# Shaping a nanobody against a DUF4116 protein

The starting design was a 120-residue nanobody modelled against a largely helical surface of a DUF4116 domain-containing protein from Chlamydiia. All structures and outcomes described here were computed, and remain plausible predictions untested by experiment.

Target sequence, possibly a single domain of the protein: MVLAAVQQNGLALQYAGEDFKNDKEVVLAAVQQQGCSLQYASQALRNDRKVVMAAAKQNGMALRYASEQLQKDKEFLKLCNK

Starting nanobody: QVQLQESGGGLVQPGGSLRLSCAASGSISSANSMGWYRQAPGKQREQVATILLYDFTFYADSVKGRFTISRDNAKNTVYLQMNSLKPEDTAVYYCNAYKRISGGGHYESWGQGTQVTVSS

Predicted complex (target, then binder):
Amino acid sequence: MVLAAVQQNGLALQYAGEDFKNDKEVVLAAVQQQGCSLQYASQALRNDRKVVMAAAKQNGMALRYASEQLQKDKEFLKLCNK
Amino acid sequence: QVQLQESGGGLVQPGGSLRLSCAASGSISSANSMGWYRQAPGKQREQVATILLYDFTFYADSVKGRFTISRDNAKNTVYLQMNSLKPEDTAVYYCNAYKRISGGGHYESWGQGTQVTVSS
Repeated sequence: MVLAAVQQNGLALQYAGEDFKNDKEVVLAAVQQQGCSLQYASQALRNDRKVVMAAAKQNGMALRYASEQLQKDKEFLKLCNK
Repeated sequence: QVQLQESGGGLVQPGGSLRLSCAASGSISSANSMGWYRQAPGKQREQVATILLYDFTFYADSVKGRFTISRDNAKNTVYLQMNSLKPEDTAVYYCNAYKRISGGGHYESWGQGTQVTVSS
């Protein structure tokens, strides 16, 4: 149910329960559909390199929602900018 | 908390250029994400450009190659250089600051907006 909703509209992650915002499969589906859905993911998943890379691939401007740690990682940002 | 004020908007002919400025009232940390958004009449506000640490920049497809975001940390100011302006660039332009903080929170600040009108 939640997975299908975020596959159609990634921003639906905003309304999901906290367990789903921390569910890597659900969050990956959301950010692949709409990269800025990253802002609604758990703190842990905003620090997950695979999740953040998927968000940035859809929309590079989603990187502003990544964890402070990943935003300070220059080599990671270079990878996202390709 | 950062307070933002935009300037540099105005009326310009198609093909013209404008440079928007966004002055911050507090110290803008290099960790802050700065961005420009715009909202045209009857449309939703859209992201235009974002600048991150190390001056990595990202743009909406509709402005790529024409707009450049930059910042001068010594002046606490973010800029949007807009070249080759088109009537469809007509909108209110907003500066935005965003920062994740420890503990999962964040803060976000918006400027009041500056009008850009592109018409003959």

Residues are numbered sequentially along each chain, not by an antibody scheme. The binder's second complementarity-determining region, CDR2, supplied a broad, mostly nonpolar face. Its T50, L52 and F58 together covered target G60, M61, L63 and R64, while its L53, Y54 and F56 lay along target K72, K74, L77, K78 and N81.

Target R64 was hydrogen-bonded by binder S33 in CDR1, Y37 in the framework and N96 in CDR3, with binder Y98 resting against it. Binder Q47 touched target M61, and binder R100 sat near the similarly charged target R46. Each variant was made from, and compared with, the best design so far, called the template.

## The CDR2 face and its surroundings

The binder with L52W and F58W roughly matched the template in predicted binding. W52 kept the leucine's partners, reached target L77 and hydrogen-bonded to the backbone of target Q71. W58 gave up target M61, L63 and N81 for Q58 and N59, and in the shifted pose binder S33 lost target R64. Gains and losses may have cancelled, and the starting design remained the template.

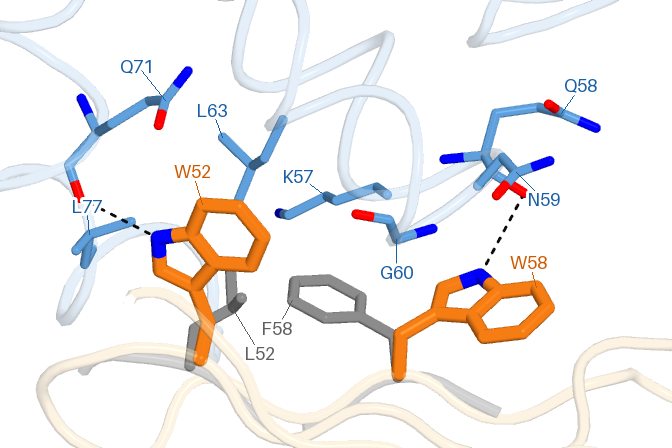
L52W and F58W near target Q58, N59, L63 and Q71, with the old binder laid onto the new pose, old side chains gray, new ones orange and target residues blue. Each close-up shows one of several predicted models, with close polar atoms joined by dashes; some don't hold up in repeat predictions, and the text doesn't count them.

Introducing T50F and F56V brought a decline in predicted binding. F50 added target G60 to the threonine's contact with M61. However, where F56 had spanned target K74, L77, K78 and N81, the short valine reached only L77. That lost coverage may have outweighed the gains, which included a salt bridge from binder E108 to target R64.

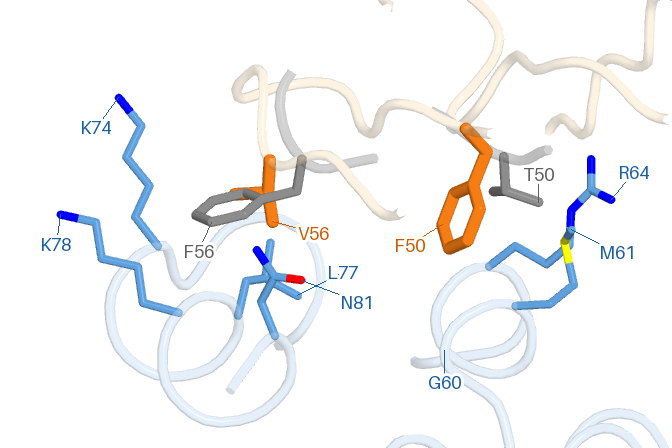
T50F and F56V with target G60, M61, K74, L77, K78 and N81.

The next replacement was Y54Q, and the result was predicted to be a far looser binder than the template. The tyrosine had lain against target K72 and K74 and hydrogen-bonded to the K72 backbone. The variant could not be placed reliably, so its contacts are unknown. Glutamine can form hydrogen bonds, but it lacks a broad ring to lay against the hydrocarbon stems of lysines.

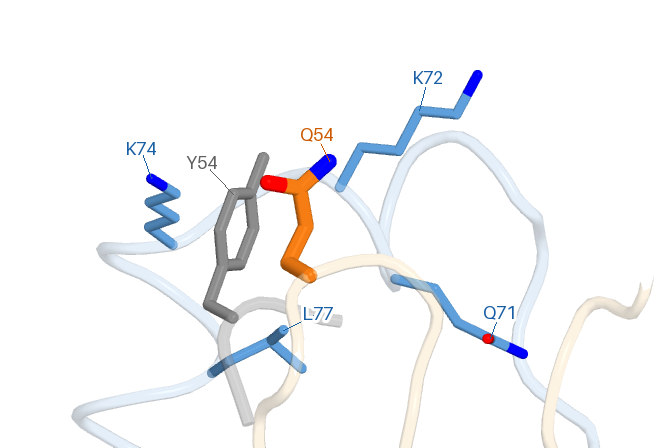
Y54Q with target Q71, K72, K74 and L77.

With F58V and A97Q, the modelled interaction benefited, and this variant became the template. V58 kept target G60 and M61 but released L63 and N81, while binder L52 gained target Q71 and L77. Binder residue 97 only grazed target R64, before and after. A smaller residue at 58 may have let CDR2 settle differently, although neither replacement was tested alone.

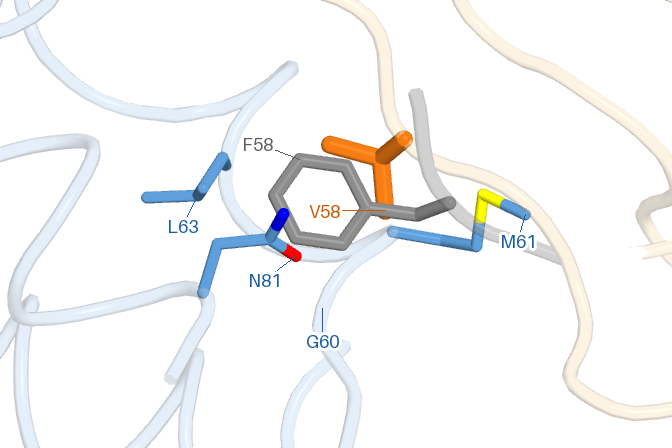
F58V with target G60, M61, L63 and N81.

The prediction for L52F was greatly impaired binding. Leucine had touched target L63, R64, Q71 and L77, whereas phenylalanine kept only the first two. Neighbouring binder L53 also lost target E68 and a backbone hydrogen bond to Q71. In this template, the ring apparently disturbed the fit of the loop.

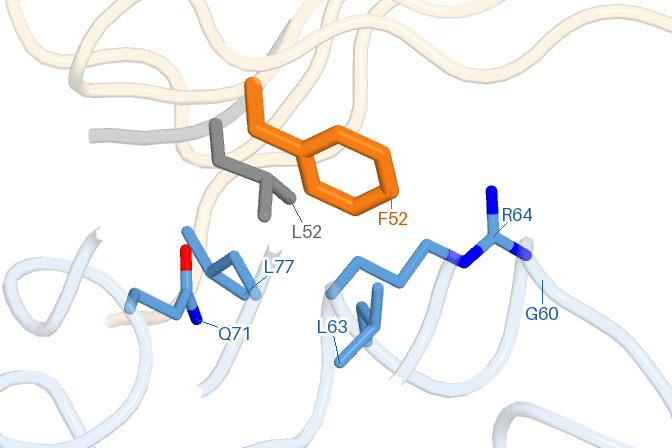
L52F with target L63, R64, Q71 and L77.

The binder carrying T50W and L52W was predicted to underperform the template by a wide margin. W50 pressed against target M61 and R64, which threonine had scarcely reached, while W52 lost target L77. The binder shifted, and its S33 and Y37 both lost hydrogen bonds to target R64. Two bulky indole rings may have been more than this surface could accommodate.

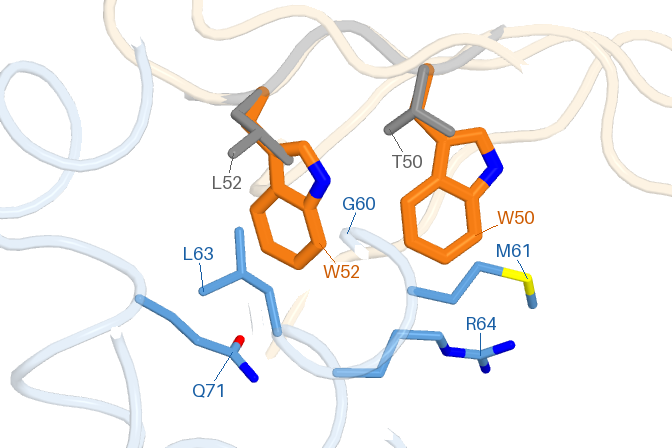
T50W and L52W near target M61, L63, R64 and Q71, with the old binder laid onto the new pose.

## Around target R64 and Q71

Introducing S33E and S102D gave an improvement in computed binding, and both were carried into the new template. Serine had hydrogen-bonded to target R64; glutamate lay against that arginine and formed a salt bridge with it. Binder residue 102 had no persistent target contact in either form. The pose shifted, bringing binder F56 onto target L63 but costing binder Y37 its bond to R64. Charge pairing is an attractive explanation, though a contribution from D102 cannot be excluded.

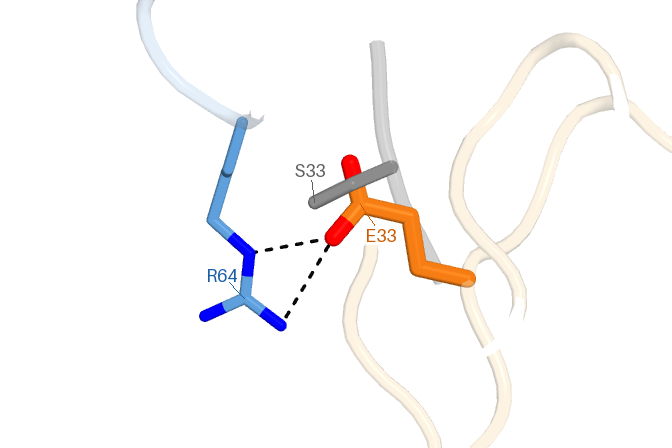
S33E with target R64.

The next variant combined L52F with Y98F and was expected to bind more loosely than the template. Binder residue 52 kept target L63 but exchanged R64 for M61, and residue 98 went from resting on R64 to having no lasting contact. In the altered pose, binder E33 also stopped lying against that arginine. Poorer enclosure of R64 could explain the decline, but this variant alone could not assign it to either replacement.

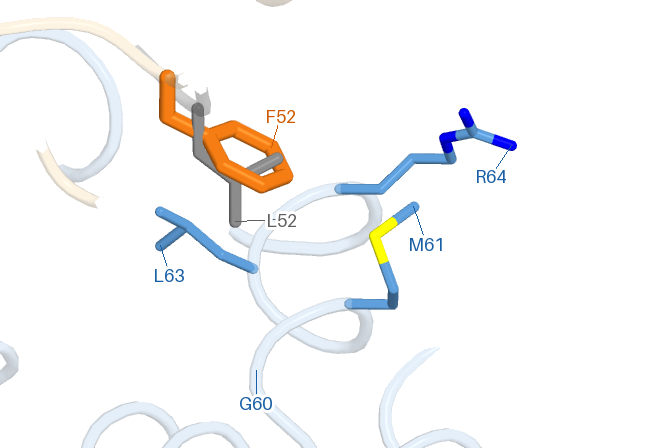
L52F near target G60, M61, L63 and R64, with the old binder superimposed on the new pose.

With L53N, the predicted interaction suffered severely. The leucine had only brushed target Q71, and no dependable pose emerged for the variant, so the contacts do not explain so large an effect. Leucine may have supported the shape of CDR2 in a way that polar asparagine could not.

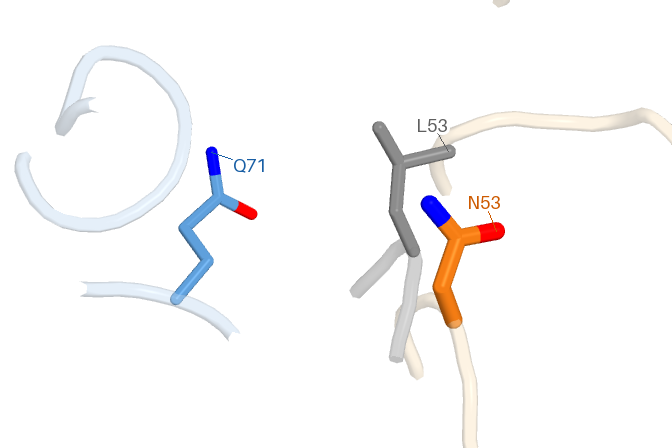
L53N near target Q71, with the variant laid onto the earlier design's pose.

For E33D with Y98F, the model indicated impaired binding. Aspartate preserved the salt bridge to target R64 but, being one methylene shorter, no longer lay along the side chain. F98 kept R64 and added target Y65, while binder L52 lost R64. The salt bridge was thus not enough to maintain predicted binding, although the shorter acid and the missing hydroxyl could each have contributed.

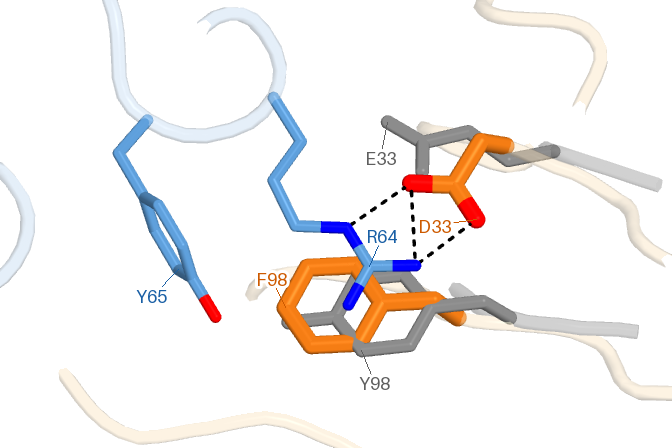
E33D and Y98F with target R64 and Y65.

The binder with Q97A and Y98F fell far short of the template in predicted binding. Neither glutamine nor alanine at binder position 97 held a steady contact, and F98 again added target Y65 to R64. The binder moved, its N96 and E108 gaining polar contacts with R64 while its Q47 and T50 left target M61. Contacts at the replaced positions do not account for the loss, which suggests an indirect effect.

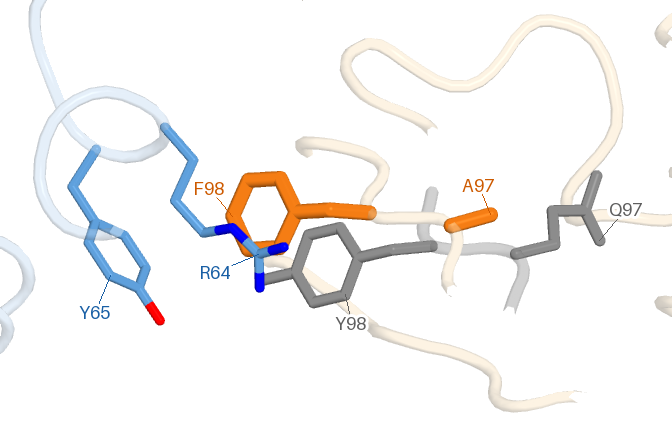
Q97A and Y98F with target R64 and Y65.

## CDR2 and CDR3 along the target helices

Introducing F56V and Y98F produced a steep decline in modelled binding. F56 had bridged target L63, L77 and N81, whereas valine touched L77 and K78. Binder residue 98 stayed on target R64, but the pose changed and binder Q47 and T50 lost target M61. Both variants containing F56V had now fared poorly, consistent with a need for a large side chain there, though each carried a second replacement.

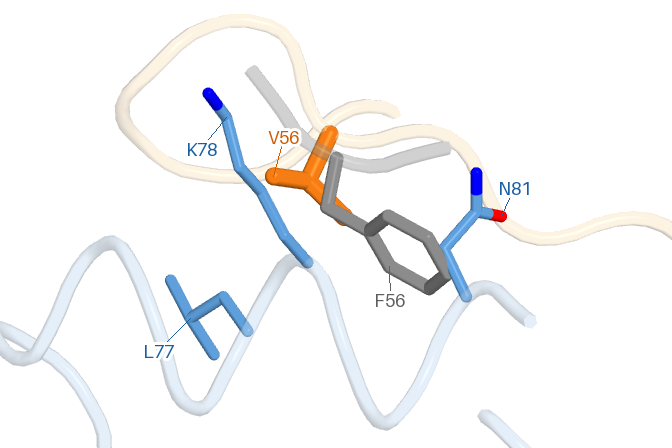
F56V near target L77, K78 and N81, with the old binder laid onto the new pose.

L52W was then paired with R100Y, giving a much looser predicted binder than the template. L52 had rested on target L63 and R64, while R100 had only skimmed target R64 and Y65. The variant had no trustworthy pose, leaving no new contacts with which to explain the result or divide it between the replacements.

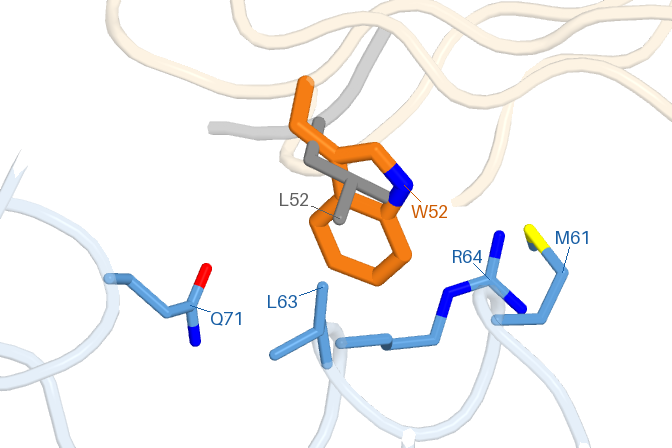
L52W near target M61, L63, R64 and Q71, with the variant laid onto the earlier design's pose.

With L52M, the computed interaction suffered. Methionine kept target L63 but traded R64 for M61. Nearby, binder Y54 moved from target E68 and Q71 toward K74 and the K72 backbone. Hydrophobic character alone seemed insufficient at position 52, and the flexible, unbranched chain may have fitted less well beside the arginine.

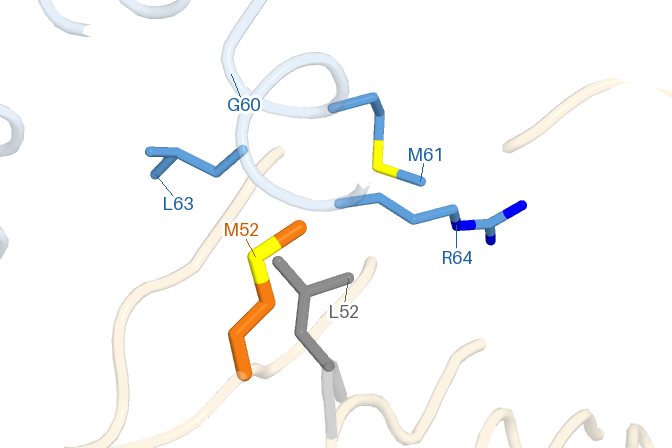
L52M with target G60, M61, L63 and R64.

The prediction for V58Y with Y98W was severely impaired binding. Valine had touched target G60 and M61, but the larger tyrosine touched only G60. W98 added target Y65 to R64, yet binder T50 lost target M61 and binder L52 lost target R64. Added bulk at one or both sites may have held neighbouring residues off the surface.

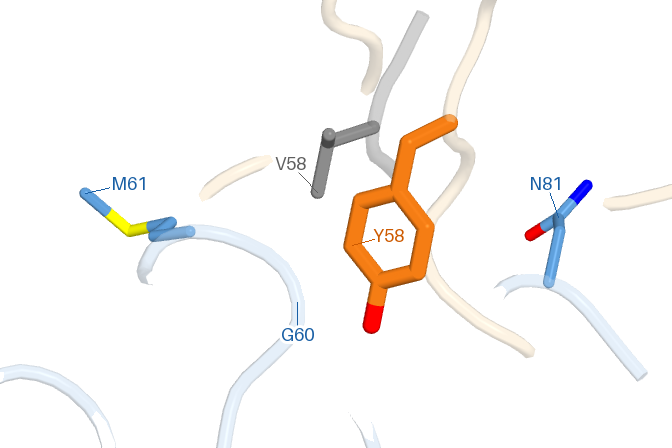
V58Y with target G60, M61 and N81.

The binder with Y54R was predicted to underperform the template badly. Tyrosine had hydrogen-bonded to target E68 and lain against E68, Q71 and K72. Arginine kept only K72, placing one positive charge beside another, and in the shifted pose binder F56 lost target L63. Repulsion may have contributed, but neutral glutamine had also done very poorly in an earlier template, so loss of the tyrosine ring is the explanation that fits both.

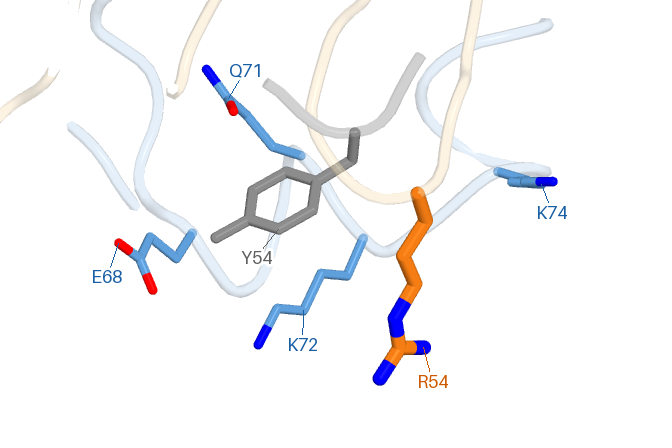
Y54R with target E68, Q71, K72 and K74.

Introducing F56P and R100I led to a large drop in expected binding. The replacements removed the ring that had covered target L63, L77 and N81, along with an arginine in marginal contact with target R64 and Y65. The variant's position on the target was uncertain. Proline restricts the backbone and may have distorted CDR2, although its effect was not isolated.

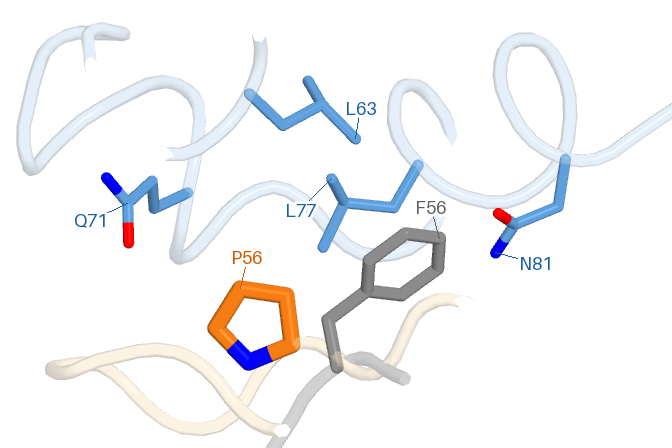
F56P with target L63, Q71, L77 and N81.

Another variant joined F56S to Y98W and was modelled as a far looser binder than the template. Again no reliable pose was found. Small, polar serine would be a poor substitute for phenylalanine against target L63 and L77, and tryptophan may also have fitted less well where Y98 had met target R64.

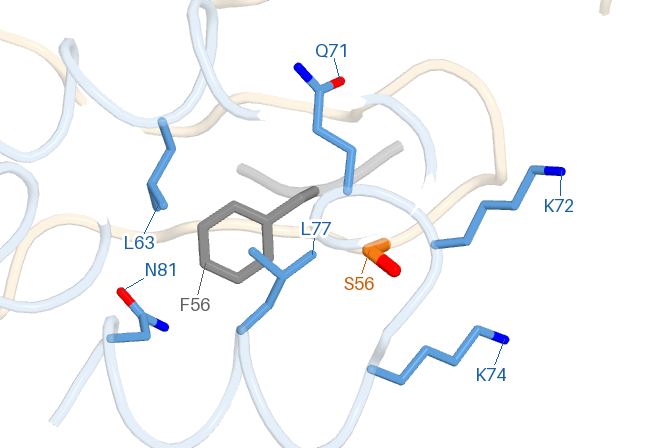
F56S with target L63, K74, L77 and N81.

With L52F alone, the predicted interaction benefited, and the variant became the template. Phenylalanine kept the leucine's contacts with target L63 and R64, so the visible changes lay elsewhere. Binder N32 took over from Y54 in hydrogen-bonding to target E68 and touching Q71, and binder Y37 regained its bond to target R64.

The same replacement had been strongly unfavorable before S33E and S102D were present, so its value apparently depended on that pair. This variant also differed from the unfavorable L52F and Y98F combination only in retaining Y98, which supports a role for the tyrosine hydroxyl.

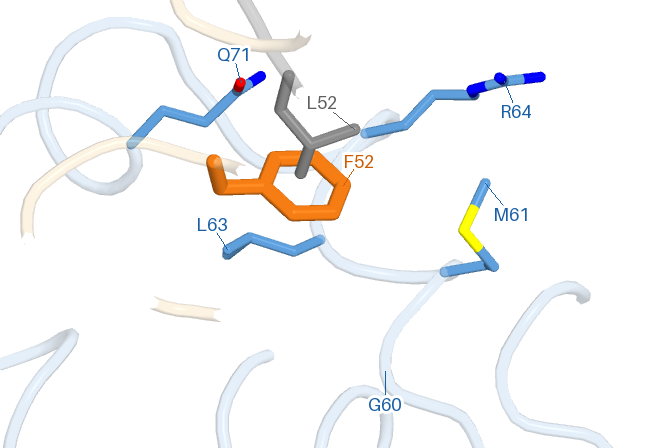
L52F with target G60, M61, L63, R64 and Q71.

## The interface as a whole

This last variant was the best overall, with far better predicted binding than the starting design and a confidently modelled interface. It carried S33E, L52F, F58V, A97Q and S102D.

Final nanobody: QVQLQESGGGLVQPGGSLRLSCAASGSISSANEMGWYRQAPGKQREQVATIFLYDFTVYADSVKGRFTISRDNAKNTVYLQMNSLKPEDTAVYYCNQYKRIDGGGHYESWGQGTQVTVSS

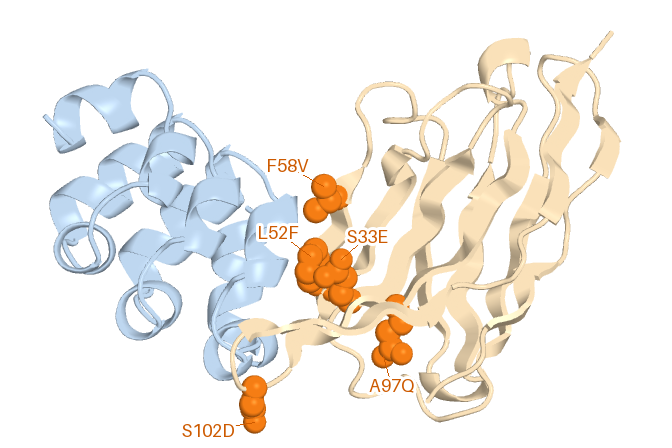
The whole final complex, with the target pale blue, the binder pale orange and side chains that differ from the start shown as orange spheres.

The predictions favored a binder that surrounded target R64 with both polar and nonpolar partners: a glutamate at 33 long enough to pair with it and lie along it, a hydrogen bond from Y37, and the rings of F52 and Y98. Phenylalanine at binder position 52 was favored only with E33 and D102 in place. Binder Q97 and D102 accompanied improvements without making steady contacts, and their individual value remained unresolved.

Along CDR2, the predictions favored leucine at 53 and tyrosine at 54 against the stretch from target K72 to K74, and phenylalanine at 56 across target G60, L63, L77, C80 and N81. Near target M61, the best design used compact side chains, T50 and V58.

The predictions argued against asparagine at binder position 53, glutamine or arginine at 54, and methionine at 52. Every variant that removed the ring at 56, enlarged residue 50 or replaced Y98 also lost ground, and tryptophan at 52 never brought a gain, though all of these were tested in pairs. Overall, the modelled target preferred a well-enclosed R64 and aromatic cover over its helices, with little extra bulk beside M61.